The target was a cytochrome from Enterobacter kobei.

Target sequence: MNFEEMISALTPHREEVSIKGFKFYARPMTVQEFGEFFYAGKSEKDRNDLMILNCIQNEAGEKVFTDIEQISKLYTTVRSQLAHAVTKASILSDESPDETEKN

Starting nanobody, numbered sequentially along the chain: QVQLVESGGGLVQAGGSLRLSCAASGSISSINITGWYRQAPGKQRELVATIFLGRFTFYADSVKGRFTISRDNAKNTVYLQMNSLKPEDTAVYYCRHFEYLRGTWPDYWGQGTQVTVSS

Backbone model:
């Protein structure tokens, strides 16, 4: 098994989300993506849009969105659900916080 | 909403030290990232350091070994200890705070504090 095969085999679970009968799958961000989306000081693009663009897939693992303009057309409730799925897959996926996540 | 107040900037000789503070107030999510960016005149704003969940740190290569970011949870304050300062560190330093809220990651910026390092 080479490095690429090993990395592919270590891919964590994708977060499934259904919105009005449409199924989406959020893969976690890579370390590089997290740095680019959250830490780049010169980026003009919204990090939530970047998370959705890069990490929301169909069942086959293909990106659902191909440019930011497509994401700008989503209703805000849909956009929030998709961004949440990426966050859940990337940061929250191992264990839920305690029962007070809503605090 | 979150409000950020930076302090600790000023004028210092090359080789000297300063400690910046970013005090956060208001309703603060426990899932957050706080950090420091800087912008020199005529340059793009650049990341200096971040601290995630009060413990996981990241530093720009240009400041590694000289700067240390830390958090005081009791005061909701993040510090940037800047040692071995160089004229190239002269910039306005901005605190930036991201937190997870209702499915997305809003962020907030402080007003900035000037750091000037004379040769």
């Amino acid at each position: 098994m080479n490095f690429e095969e090993m990395i592919s085999a270590l891919t964590p679970h994708r977060e499934e989300v259904s919105i009005k009968g449409f199924k989406f799958y959020a893969r976690p961000m890579t370390v590089q993506e997290f740095g680019e989306f959250f830490y780049a000081g010169k980026s003009e693009k919204d990090r939530n849009d970047l998370m959705i663009l890069n990490c929301i897939q169909n069942e086959a693992g293909e990106k659902v969105f191909t440019d930011i303009e497509q994401i700008s057309k989503l209703y805000t409730t849909v956009r929030s659900q998709l961004a949440h799925a990426v966050t859940k897959a990337s940061i929250l996926s191992d264990e839920s916080p305690d029962e007070t996540e809503k605090n | 909403q979150v409000q950020l107040v930076e302090s600790g900037g000023g004028l210092v000789q090359a080789g000297g030290s300063l400690r910046l503070s970013c005090a956060a107030s208001g309703s603060i999510s426990s899932i957050n990232i706080t950090g420091w960016y800087r912008q020199a005149p005529g340059k793009q704003r650049e990341l200096v350091a971040t601290i995630f969940l009060g413990r996981f740190t990241f530093y720009a290569d240009s400041v590694k070994g000289r700067f240390t970011i830390s958090r005081d949870n009791a005061k909701n304050t993040v510090y940037l200890q800047m040692n071995s300062l160089k004229p190239e560190d002269t910039a306005v330093y901005y605190c930036r705070h991201f937190e997870y809220l209702r499915g997305t990651w809003p962020d907030y910026w402080g007003q900035g504090t000037q750091v000037t390092v004379s040769s």

All structures and binding effects were evaluated in silico, not measured.

## Mutant 1

The first edit examined was Thr104Leu, in the binder's CDR3. It greatly enhanced predicted binding. The starting design had no reliable pose, whereas the mutant settled with Leu104 against Asn48 in a target helix. Replacing a small polar side chain with a longer nonpolar one probably supplied a surface that steadied the loop. This mutant became the baseline.

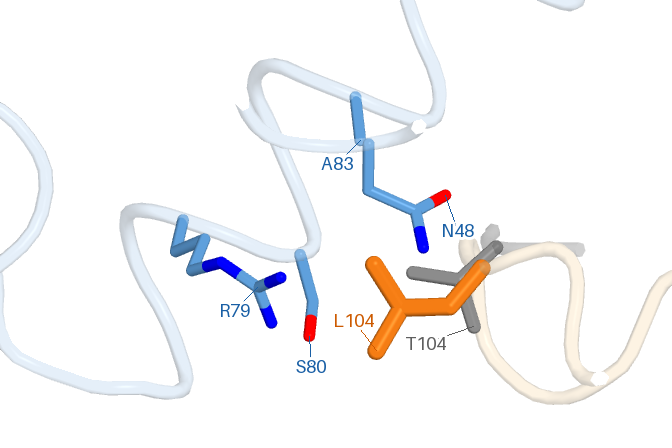
Thr104Leu near the target's Asn48, Arg79, Ser80 and Ala83, with the old side chain gray, the new one orange and target residues blue. The close-ups each come from a single predicted structure, whose polar contacts are dashed; only those that persist from model to model count as bonds in the text.

## Mutant 2

After Ser30Arg/Phe98Gln/Tyr100Leu/Gly103Tyr, the binder was predicted to hold the target far more loosely than the baseline did. No dependable pose remained. In CDR3, Phe98 had packed against the target's Phe38 and Arg47, while Tyr100 had hydrogen-bonded to His84 and lain against Thr87 and Leu92. Gly103 had formed a backbone-to-backbone hydrogen bond with the target's His84; Ser30, in CDR1, had no lasting contact. With several contacts disturbed together, no single edit could be blamed.

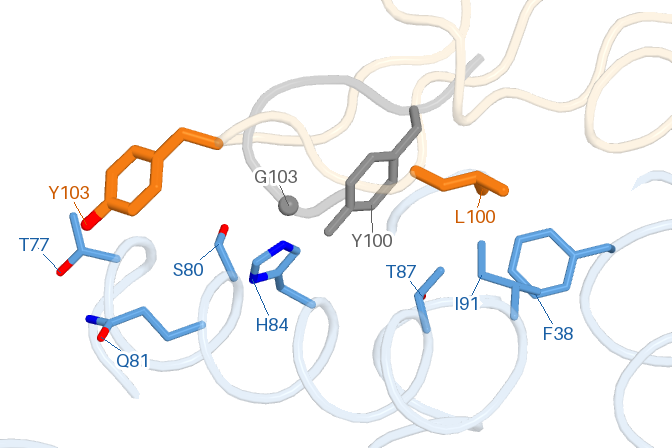
Tyr100Leu and Gly103Tyr near the target's Ser80, His84 and Thr87.

## Mutant 3

With Ile33Leu/Thr50Leu/Gly103Leu/Trp105Asn, predicted binding moved sharply downward. The mutant could not be placed with confidence. Binder Trp105 had packed against the target's Phe38, Arg47, Met51 and Thr87, hydrogen-bonding to Thr87 and, through its backbone, to Arg47 and Asn48. A small asparagine seemed unlikely to replace so broad a ring. However, Gly103 had also changed, as had Ile33 (CDR1) and Thr50 (CDR2), both neighbors of the target's Tyr39.

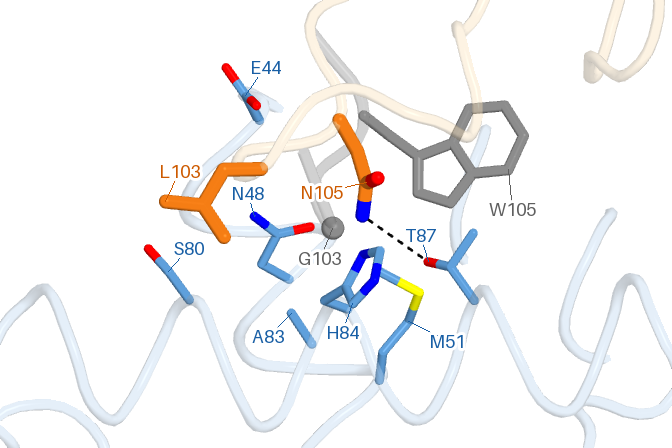
Trp105Asn and Gly103Leu near the target's Asn48, Met51, His84 and Thr87.

## Mutant 4

Next came Gly103Ser alone, which greatly diminished predicted binding. Serine rested against the target's Ser80 and His84, but the backbone bond to His84 disappeared, as did a hydrogen bond from binder Arg96 to the backbone of target Phe38. Glycine adopts conformations that other residues resist, so even a small side chain may have displaced the loop.

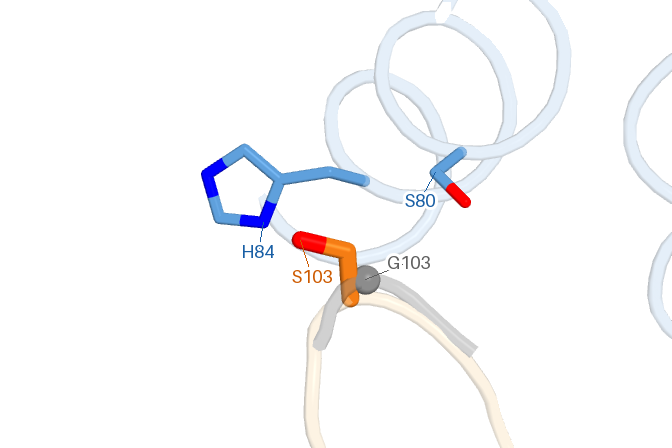
Gly103Ser beside the target's Ser80 and His84.

## Mutant 5

Following Phe56Met in CDR2, the modelled grip was about as tight as the baseline's. Neither side chain touched the target consistently, which probably explained why trading a ring for a flexible chain mattered so little. The baseline kept Phe56.

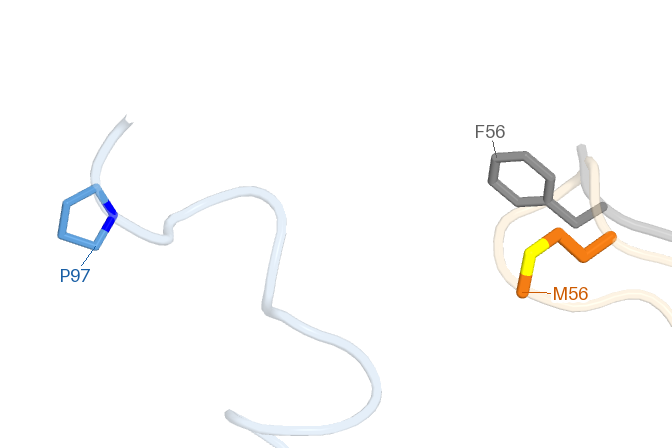
Phe56Met with the target's Pro97.

## Mutant 6

For Ile31Met/Ile33Tyr/Leu53Val/Phe56Asp, the predicted trend in binding was steeply downward. The pose became uncertain. In CDR1, Ile31 had only grazed the target's Leu92, but Ile33 had nestled against Phe34, Phe38 and Tyr39. The two CDR2 positions had made no regular contact. Crowding of the aromatic cluster by tyrosine was a plausible cause, though not an isolated one.

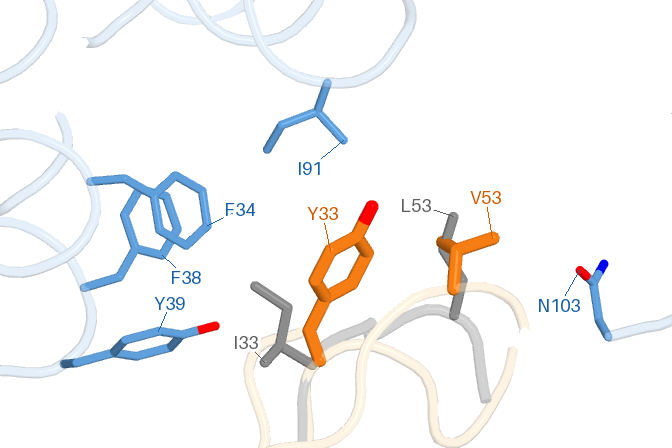
Ile33Tyr and Leu53Val laid onto the earlier design's pose, near the target's Phe34, Phe38, Tyr39 and Ile91.

## Mutant 7

The CDR2 edit Phe52Tyr reduced predicted binding. Both rings packed against the target's Ile91, so the contacts did not explain the difference. The added hydroxyl may have been unwelcome beside a nonpolar side chain that could offer it no hydrogen bond.

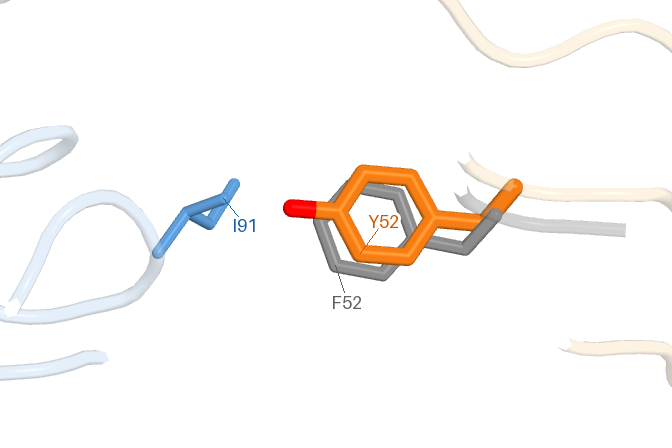
Phe52Tyr beside the target's Ile91.

## Mutant 8

Carrying Ile33Tyr alone, the binder was expected to hold on more loosely than the baseline. Tyrosine kept the contact with the target's Tyr39 but lost those with Phe34 and Phe38. Compact, branched isoleucine apparently fitted among the three rings in a way that another large, flat ring could not.

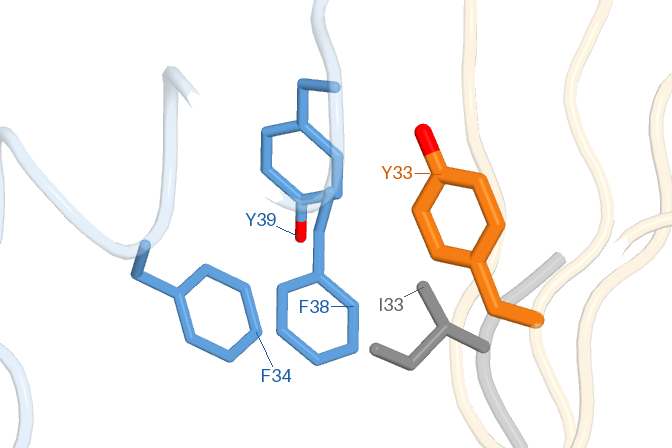
Ile33Tyr beside the target's Phe34, Phe38 and Tyr39.

## Mutant 9

Leu53Tyr/Arg96Tyr/Trp105Leu/Asp107Pro sent predicted binding far downward. No credible pose was found. Besides removing the Trp105 ring, the edits eliminated the salt bridge from binder Asp107 to target Arg47 and the hydrogen bonds from binder Arg96 to the backbone of target Phe38 and Ala40. Any relief of repulsion between Arg96 and the like-charged Arg47 was evidently insufficient. Binder Leu53 had no steady partner, and the individual costs remained unknown.

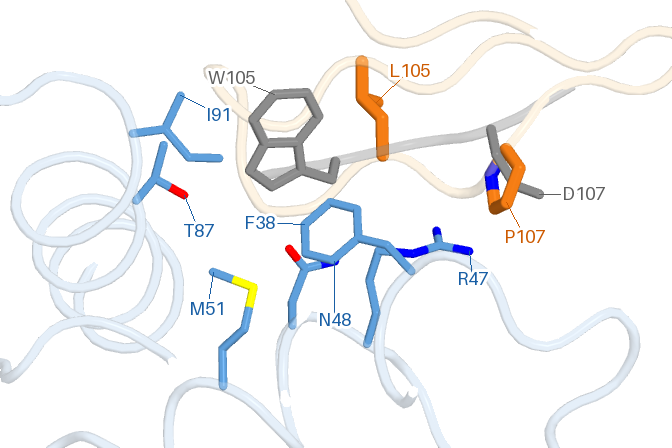
Trp105Leu and Asp107Pro laid onto the earlier design's pose, near the target's Phe38, Arg47, Met51 and Thr87.

## Mutant 10

Here Phe52Leu was examined, and it enhanced predicted binding. Leucine packed against the target's Ile91 as phenylalanine had, while framework Tyr37 of the binder lost its packing against target Gly41. These contacts did not account for the gain. Taken with the tyrosine result, it suggested that a smaller, aliphatic side chain suited Ile91 best. Leu52 joined Leu104 in the baseline.

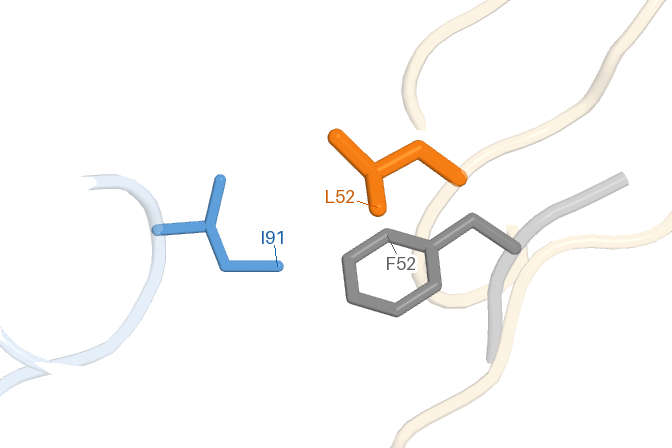
Phe52Leu beside the target's Ile91.

## Mutant 11

After Gly26Tyr/Ile28Asp/Ile33Leu/Arg102Lys, the computed hold on the target was much looser than the baseline's. Yet Leu33 still met the target's Phe34, Phe38 and Tyr39, and Lys102 brushed its Ser80 as arginine had. Binder positions 26 and 28 stayed out of steady contact. The contacts left the loss unexplained, although three edits within CDR1 might have altered that loop's shape.

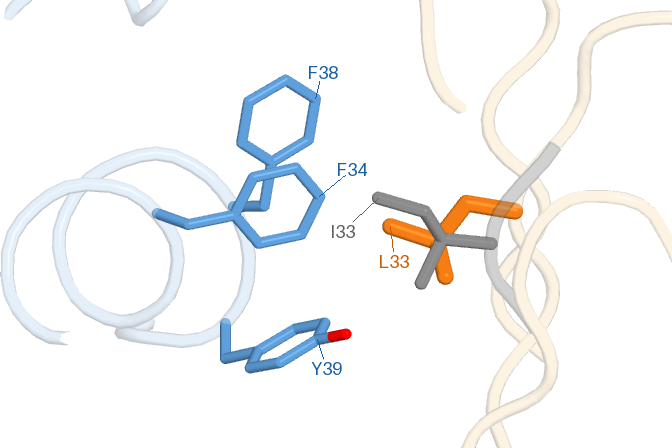
Ile33Leu beside the target's Phe34, Phe38 and Tyr39.

## Mutant 12

With Phe98Arg/Tyr100Leu/Leu104Ser/Trp105Phe, the direction of predicted binding was strongly downward. The binder no longer docked convincingly. All four CDR3 residues had touched the target: Phe98 at Phe38 and Arg47, Tyr100 at His84 and Thr87, Leu104 at Asn48, and Trp105 across a patch that now included Ile91. Phenylalanine preserved an aromatic ring at 105 but lacked tryptophan's breadth and hydrogen-bonding nitrogen; its own effect could not be separated.

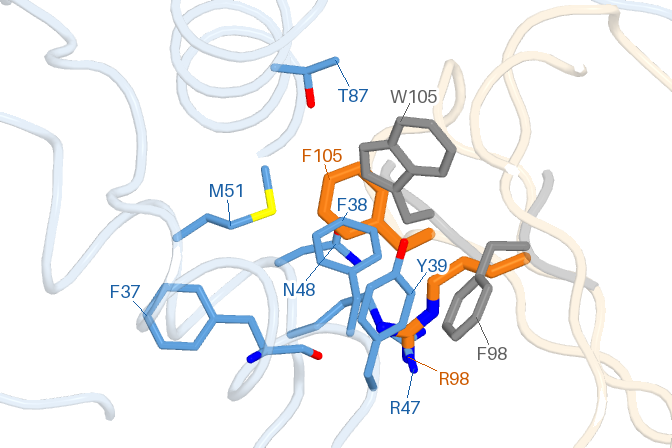
Trp105Phe and Phe98Arg laid onto the earlier design's pose, near the target's Phe38, Arg47, Met51 and Thr87.

## Mutant 13

The CDR3 edit Glu99Gln markedly diminished predicted binding. Neither residue had a stable contact with the target. Elsewhere, binder Arg96 gained a hydrogen bond to the backbone of target Lys42 and binder Pro106 met target Glu44, while binder Leu52 left target Ile91. The negative charge may have helped position the loop indirectly, but no direct contact explained the loss.

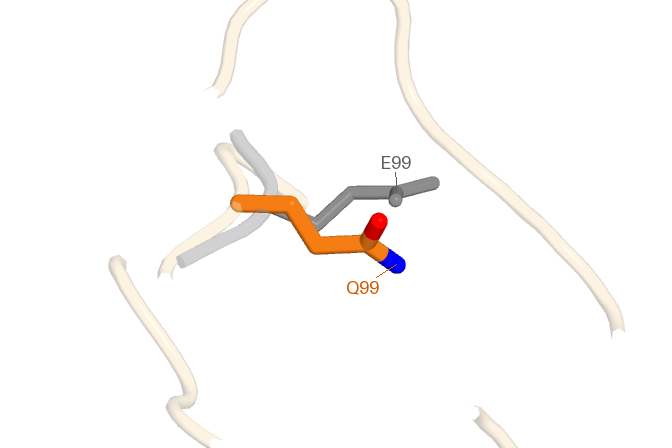
Glu99Gln, with no target residue close enough to be drawn.

## Mutant 14

With Phe98Arg alone, the binder was predicted to grip far less tightly than the baseline. This single edit left it without a reliable pose. Phenylalanine had lain against the target's Phe38 and Arg47, a setting suited to an uncharged ring. Arginine probably both sacrificed that packing and brought a positive charge close to Arg47.

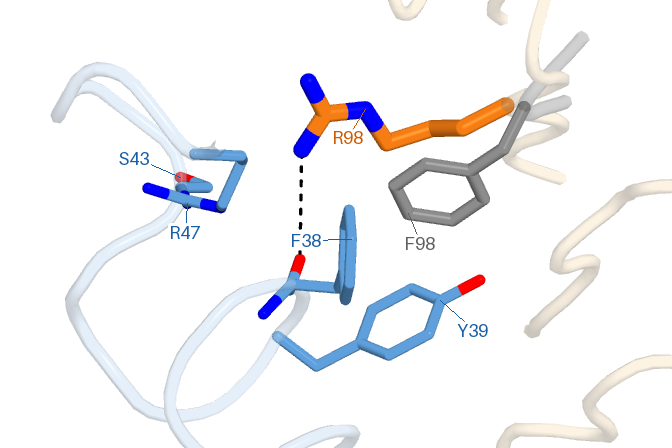
Phe98Arg near the target's Phe38, Tyr39 and Arg47.

## Mutant 15

For Phe98Gln/Tyr100Leu/Gly103Tyr/Leu104Ser, computed binding fell steeply. Again the placement was uncertain. The binder gave up the Phe98 ring, the Tyr100 bond to target His84 and the Leu104 packing on target Asn48. In this baseline, Gly103 only skimmed the target's Asn48, Ser80, Ala83 and His84, but such close quarters probably left little room for tyrosine. Several causes were therefore possible.

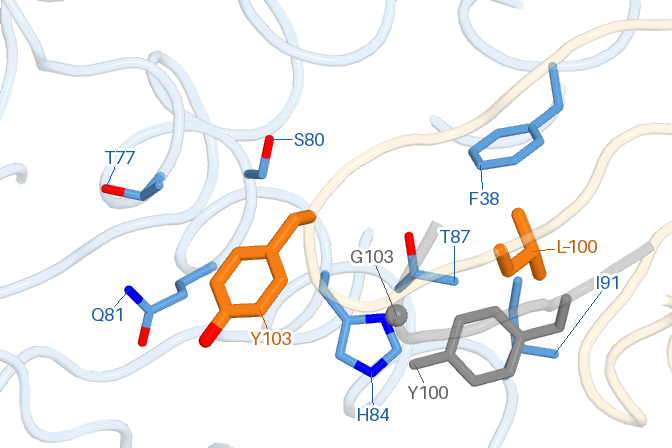
Tyr100Leu and Gly103Tyr near the target's Ser80, His84 and Thr87.

## Mutant 16

Leu104Gln was examined next, and predicted binding was greatly weakened. Glutamine formed a hydrogen bond to the target's Asn48, and binder Pro106 gained contact with target Glu44. However, binder Trp105 lost its backbone bond to Asn48, and binder Asp107 its packing against target Arg47. As with the original threonine, a polar residue at 104 seemed to seat the loop less well than leucine, even beside a polar partner.

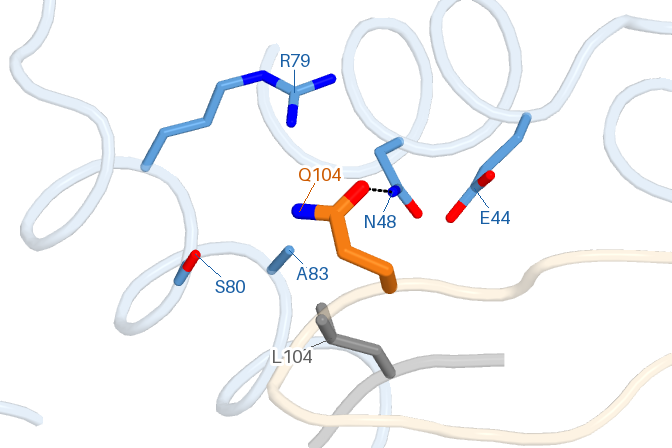
Leu104Gln near the target's Glu44, Asn48 and Ser80.

## Mutant 17

After Ser30Arg/Phe58Asn/Tyr100Leu/Leu101Val, the binder was predicted to hold on more tightly than the baseline. Leu100 retained packing against the target's Thr87 but gave up both the hydrogen bond and the packing with His84, and binder Thr50 lost a hydrogen bond to target Tyr39. Binder positions 30, 58 and 101 made no persistent contact before or after. The contacts did not explain the gain, and no one edit could be credited. Tyr100 was nevertheless replaceable here; every earlier mutant with Leu100 had also lost Phe98. All four edits were kept.

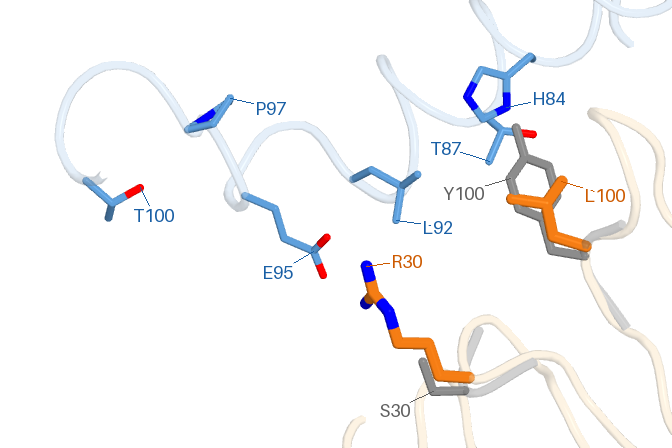
Tyr100Leu and Ser30Arg near the target's His84, Thr87, Leu92 and Glu95.

## What the predictions favored

The best design overall carried Ser30Arg/Phe52Leu/Phe58Asn/Tyr100Leu/Leu101Val/Thr104Leu. It had a confidently modelled interface and far better predicted binding than the starting design.

Final sequence: QVQLVESGGGLVQAGGSLRLSCAASGSISRINITGWYRQAPGKQRELVATILLGRFTNYADSVKGRFTISRDNAKNTVYLQMNSLKPEDTAVYYCRHFELVRGLWPDYWGQGTQVTVSS

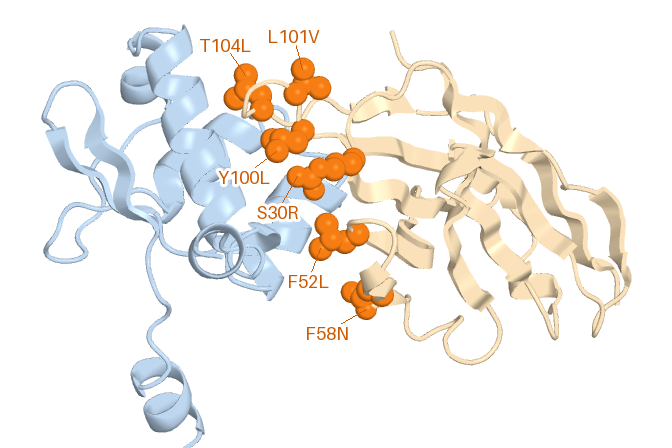
The whole final complex, with the target pale blue, the binder pale orange and side chains that differ from the start as orange spheres.

The predictions favored a binder that covered the target's helical surface with nonpolar side chains, led by CDR3. Trp105 spanned the target's Phe38, Arg47, Met51, Thr87 and Ile91 while contributing hydrogen bonds, although it was never edited alone. Single edits supported the uncharged ring of Phe98 beside target Phe38 and Arg47, leucine at 104 against target Asn48, and glycine at 103. Among the binder's charged residues, Asp107 paired with target Arg47, Arg96 bonded to the backbone of target Phe38, and Glu99 mattered without steady contact.

Around this core, the modelled interface used compact aliphatic residues: Ile33 among the target's Phe34, Phe38 and Tyr39, Leu52 on its Ile91, Leu100 on its Thr87 and Ile31 on its Leu92. The binder's Tyr37, Leu47 and Thr50 also engaged target Tyr39. The predictions argued against tyrosine at binder positions 33 and 52, a positive charge at 98, neutralizing Glu99, even a small side chain at 103, and polar residues at 104, where a new hydrogen bond did not make up for the loss of leucine.